Side-chain swaps in a nanobody against CcdB

The target is the toxin CcdB from Acetobacteraceae.

Target sequence: MARLDVYPMPGKRRAGYVVDVQAELLSKLATRMVVPLIPASDAPPPISELNPIIEIQDVPHVFLTQALASIPVSELRKPICSIDTHHDSITRALDVLFVGF

Starting nanobody, numbered sequentially along the chain: QVQLQESGGGLVEAGGSLRLSCLGSGLISSLFYVGWFRQAPGKEREFVASIDPRIGSTNYADSVKGRFTISRDNAKNTVYLQMSSLKPEDTAVYYCAGFAIFDGVVWGQGTQVTVSS

Every structure and binding outcome here comes from computed models of the complex, not from measurement.

1. Grafting F99S onto the starting nanobody is predicted to loosen its grip on the target greatly. Phe99, in the binder's CDR3 loop, lies against a hydrophobic patch formed by the target's Met9, Pro36, Ile38 and Leu64. With serine the binder has no reliable placement, probably because a small polar group cannot cover that patch. The starting design remains the parent sequence, which changes only when a swap improves on it.

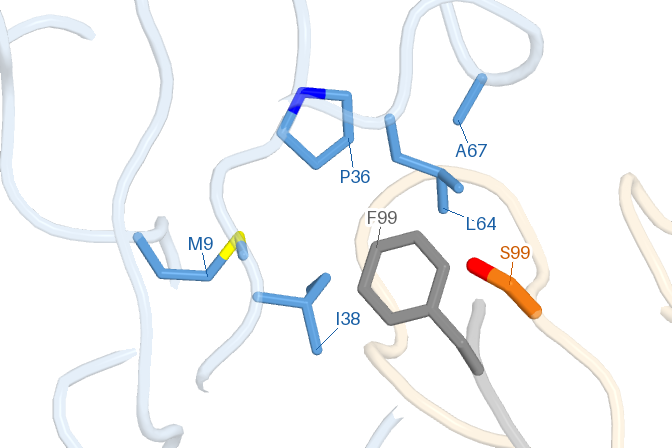
F99S beside target Met9, Pro36, Ile38 and Leu64, with the old side chain gray, the new one orange and target residues blue. Here and below, any dashes link polar atoms that lie close in one sampled model; the description keeps to bonds found in a majority of the models.

2. Predicted consequence of S50Q: weakened binding. Serine and glutamine at this CDR2 position both touch target Pro44, but contacts shift elsewhere. The binder gains packing against target Leu64, Ala67 and Pro10, while its Phe99 leaves target Met9, its Ile101 leaves target Pro36, and its Phe102 loses a backbone hydrogen bond to target Arg14.

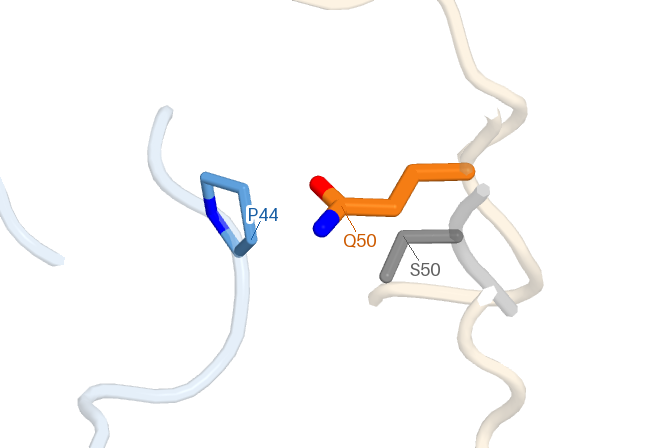
S50Q beside target Pro44.

3. G104M probably impairs binding severely, according to the model. Gly104 in CDR3 only grazes target Arg14, yet the variant cannot be docked with confidence. Glycine may be needed because there is little room for a side chain, or because the loop requires its unusual backbone freedom.

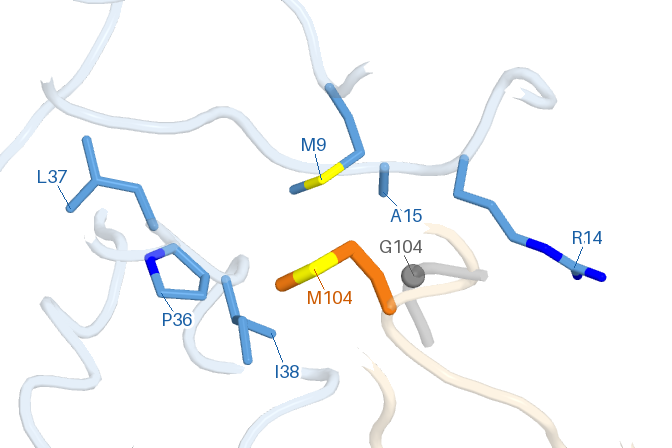
G104M among target Met9, Arg14, Pro36 and Ile38.

4. With the parent sequence as the baseline, F99W sharply lowers predicted affinity. Tryptophan is aromatic, like the binder's Phe99, but yields no dependable arrangement on the hydrophobic patch. Its larger ring system may simply not fit.

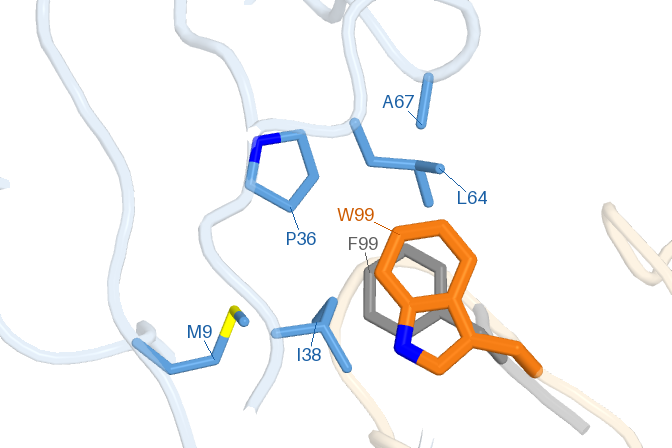
F99W beside target Met9, Pro36, Ile38 and Leu64.

5. The F99M variant is expected to bind the target worse. Methionine keeps target Pro36, Ile38 and Leu64 but misses Met9. The binder's Ile101 also loses target Pro36, and its Phe102 loses the bond to target Arg14. A flexible hydrophobic chain seems to be only a partial substitute for the ring.

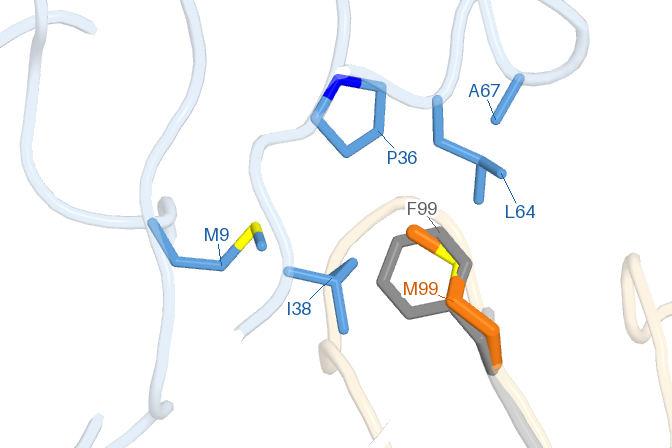
F99M beside target Met9, Pro36, Ile38 and Leu64.

6. The binder with D103T should, by prediction, bind about as avidly as the parent sequence. Asp103 in CDR3 hardly reaches target Arg14, whereas Thr103 makes a backbone hydrogen bond to it. The binder's Phe102 loses its own bond to that arginine and its Val105 leaves target Ile38, so gain and losses may cancel. The swap is not kept.

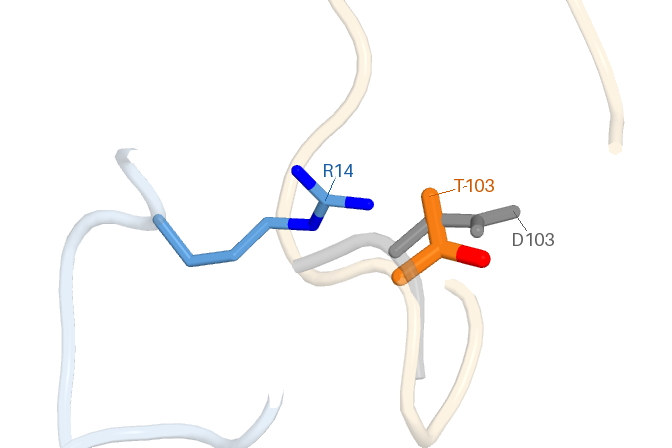
D103T beside target Arg14.

7. Grafting S50M onto the parent sequence leaves its modelled grip about unchanged, so serine stays. Methionine still touches target Pro44, and the same contacts come and go elsewhere as with glutamine. The contacts therefore do not explain the different outcomes, though a nonpolar chain may suit the proline ring better than an amide does.

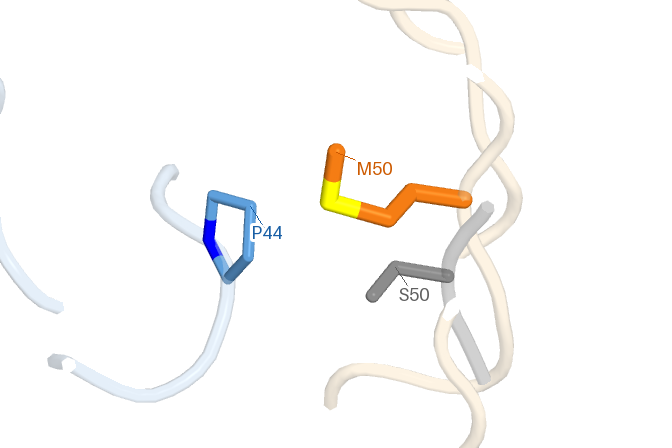
S50M beside target Pro44.

8. Computed consequence of I101V: preserved binding. Ile101 in CDR3 rests on target Pro36 and Ala69, while the shorter valine rests on Ala67 and Ala69. The bond from binder Phe102 to target Arg14 disappears at no clear cost, suggesting that it is dispensable. Isoleucine is retained.

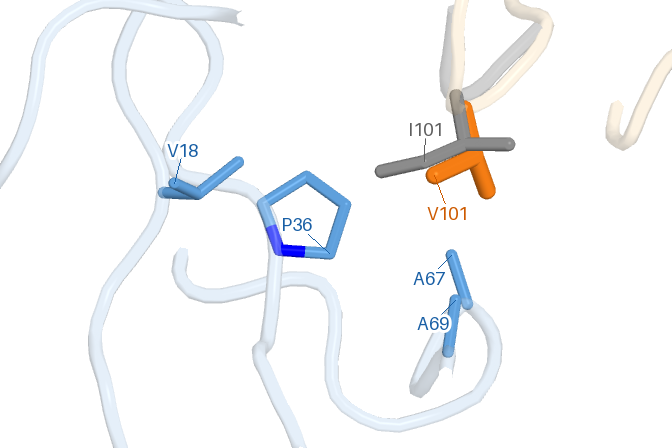
I101V among target Val18, Pro36, Ala67 and Ala69.

9. N59R probably makes no real difference to predicted binding. Asn59 in CDR2 just brushes target Pro45, whereas arginine lies against it and hydrogen-bonds to its backbone. The cost of ordering and desolvating a long charged chain may offset these gains, and the swap is not adopted.

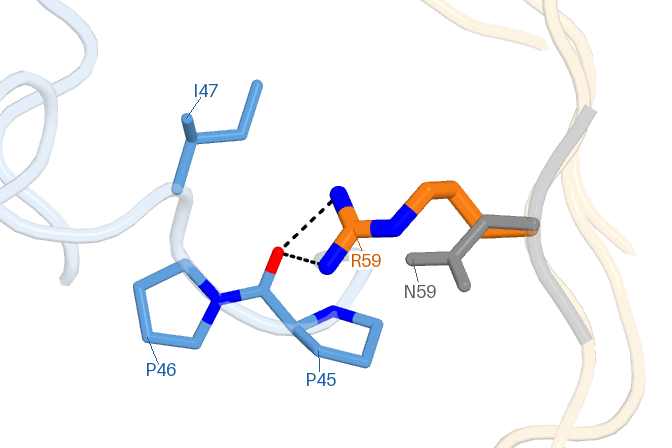
N59R beside target Pro45, Pro46 and Ile47.

10. Relative to the parent sequence, F99N lowers computed affinity by a wide margin. The binder's phenyl ring gives way to a short polar amide, and no convincing complex emerges. Target Met9, Pro36, Ile38 and Leu64 presumably offer little to replace the amide's hydrogen bonds with water.

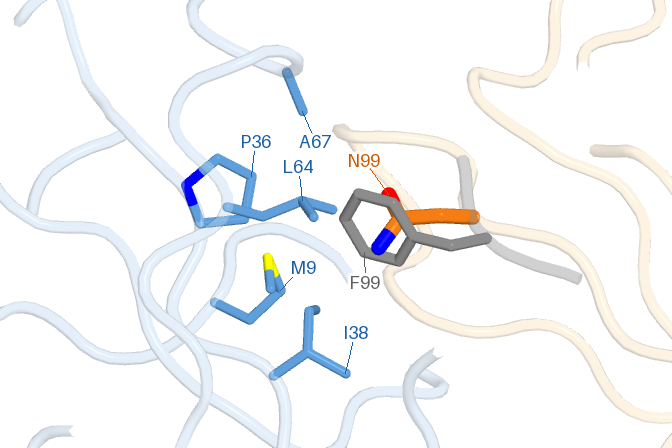
F99N beside target Met9, Pro36, Ile38 and Leu64.

11. The Y33M variant is predicted to bind far worse. Tyr33 in CDR1 hydrogen-bonds to the backbone of target Asp42 and lies against target Ala43 and Pro44. With methionine the binder's position becomes uncertain. Ring and hydroxyl are removed together, so this trial cannot tell which matters more.

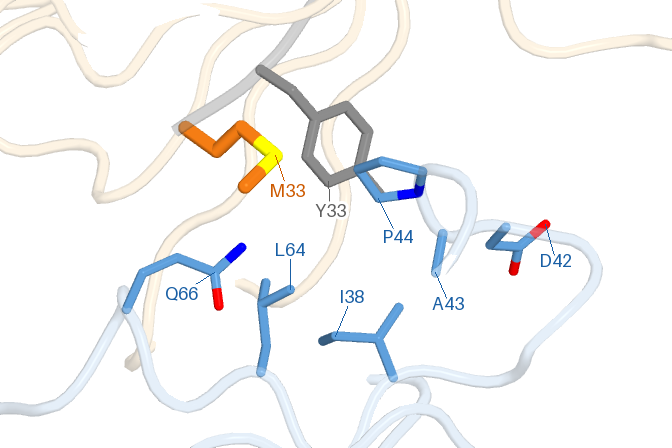
Y33M beside target Asp42, Ala43 and Pro44.

12. The binder with N59W is expected to bind about as avidly as the parent sequence. Tryptophan turns a glancing contact with target Pro45 into packing against Pro45 and Ile47. Binder Phe102 meanwhile gains target Pro10 and loses its bond to target Arg14. Extra contact at binder position 59 again brings no clear benefit, and asparagine stays.

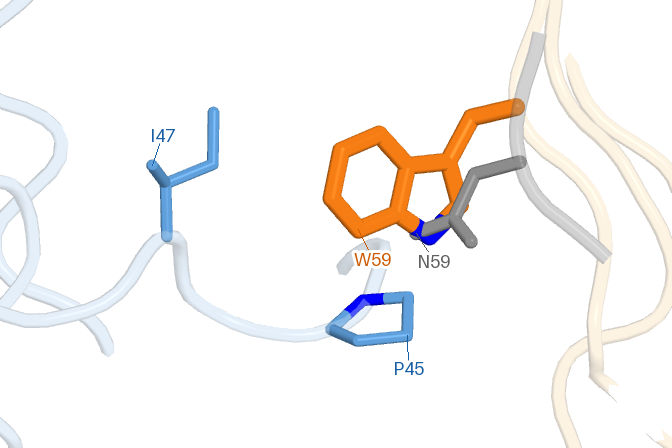
N59W beside target Pro45 and Ile47.

13. Grafting F99T onto the parent sequence greatly loosens its predicted grip. No trustworthy binding mode replaces the one in which binder Phe99 covers the hydrophobic patch. Threonine has a methyl group, but is probably too short and polar to span that surface.

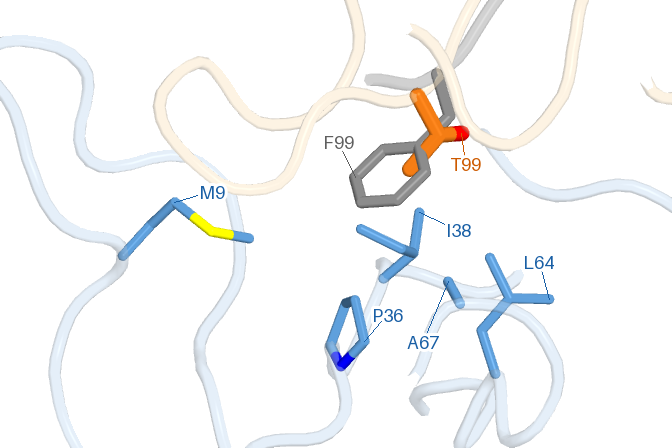
F99T beside target Met9, Pro36, Ile38 and Leu64.

14. Modelled consequence of G104H: much weaker binding. Binder Gly104 makes only a faint contact with target Arg14, and histidine, like methionine, leaves the complex poorly defined. Similar results from two different chemistries point to crowding or a disturbed CDR3 shape.

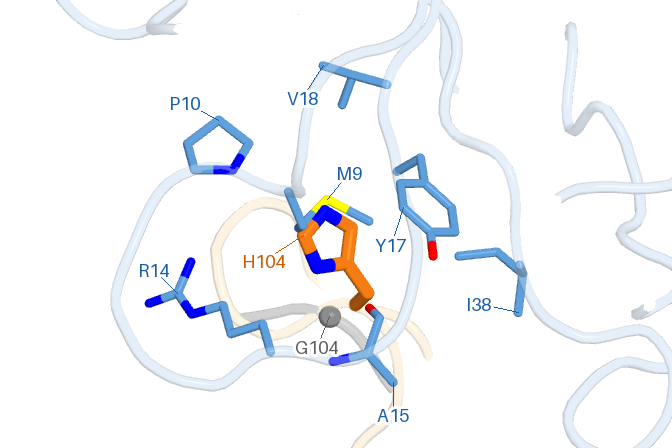
G104H laid onto the parent sequence's pose, among target Met9, Pro10, Arg14, Val18 and Ile38.

15. F32L probably impairs binding, judging by the prediction. Phe32 in CDR1 sits against target Ala67, and the leucine variant cannot be placed reliably. Leucine is hydrophobic but branched, so a flat side chain may matter here.

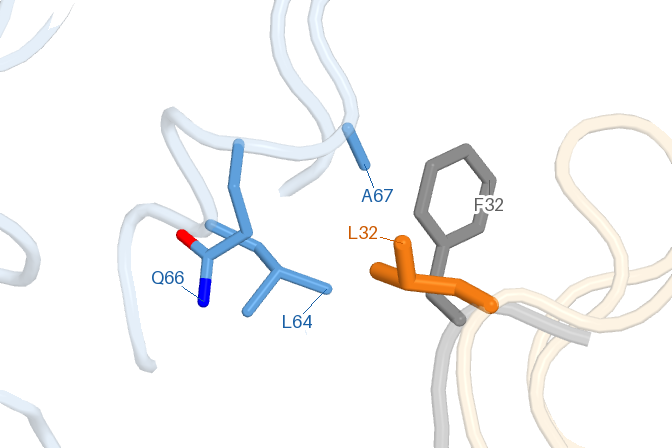
F32L beside target Leu64, Gln66 and Ala67.

16. With the parent sequence as the baseline, A100S raises predicted affinity. Neither alanine nor serine at this CDR3 position touches the target consistently, so contacts do not explain the gain. The hydroxyl might help to steady the loop between binder Phe99 and Ile101. A100S becomes part of the parent sequence.

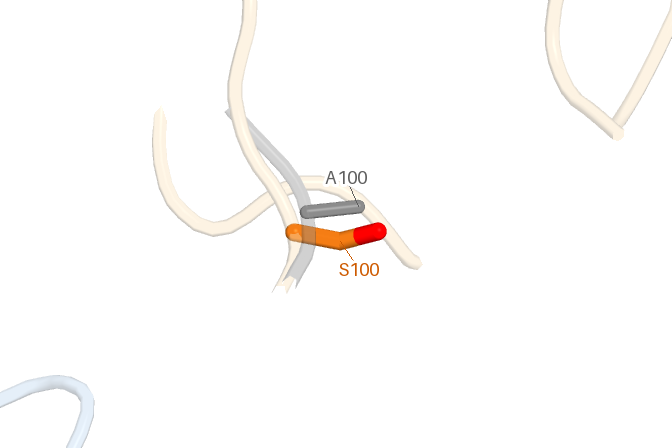
A100S, with no target residue close enough to be drawn.

17. The F32H variant is predicted to bind better than the parent sequence, which now carries A100S. Histidine rests on target Ala67 just as phenylalanine does, so no new contact accounts for the gain. Taken with the leucine result, this suggests that the site suits a flat ring, and that a smaller, more polar one fits its surroundings better. The swap is kept.

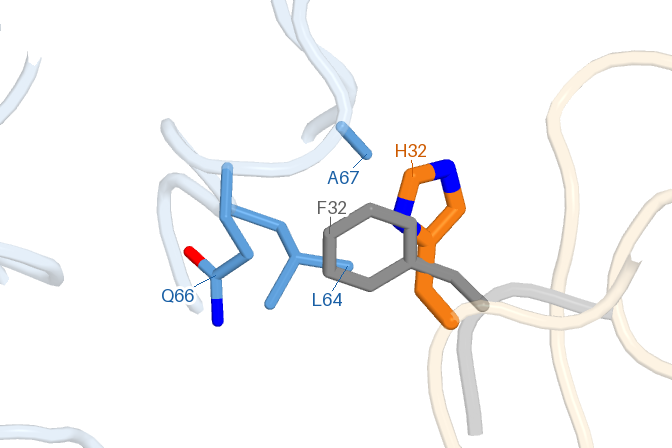
F32H beside target Leu64, Gln66 and Ala67.

The best design overall is F32H/A100S. It is predicted to bind far better than the starting nanobody, although confidence in its modelled interface is only moderate.

Final sequence: QVQLQESGGGLVEAGGSLRLSCLGSGLISSLHYVGWFRQAPGKEREFVASIDPRIGSTNYADSVKGRFTISRDNAKNTVYLQMSSLKPEDTAVYYCAGFSIFDGVVWGQGTQVTVSS

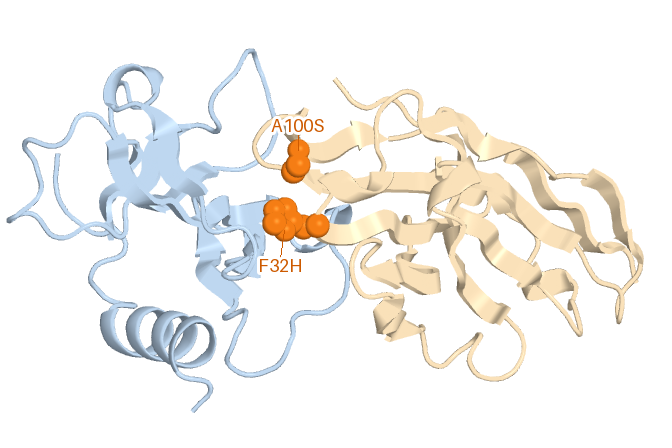
The whole final complex, with the target pale blue, the binder pale orange and the side chains changed by F32H/A100S as orange spheres.

The predictions favor a binder that covers two neighboring parts of CcdB. One is the hydrophobic patch of target Met9, Pro36, Ile38 and Leu64, best served by phenylalanine at binder position 99. Methionine is a poorer substitute, and tryptophan and the small polar residues tried are far poorer. Nearby, binder Val105 touches target Ile38, and either isoleucine or valine at binder position 101 covers target Ala69.

The other is the target stretch from Ser41 to Pro45, where binder Tyr33 supplies both a ring and a hydrogen bond. The binder's framework adds the aromatic side chains of Phe37, Phe47 and Trp107, and its Arg45 forms a salt bridge with target Asp42, though no trial tests these four.

Around these binder positions, the predictions favor histidine at 32, serine at 100 and glycine at 104. They argue against leucine at 32, methionine at 33, glutamine at 50 and bulky side chains at 104, and they show no clear reward for the added contacts at 59 or 103.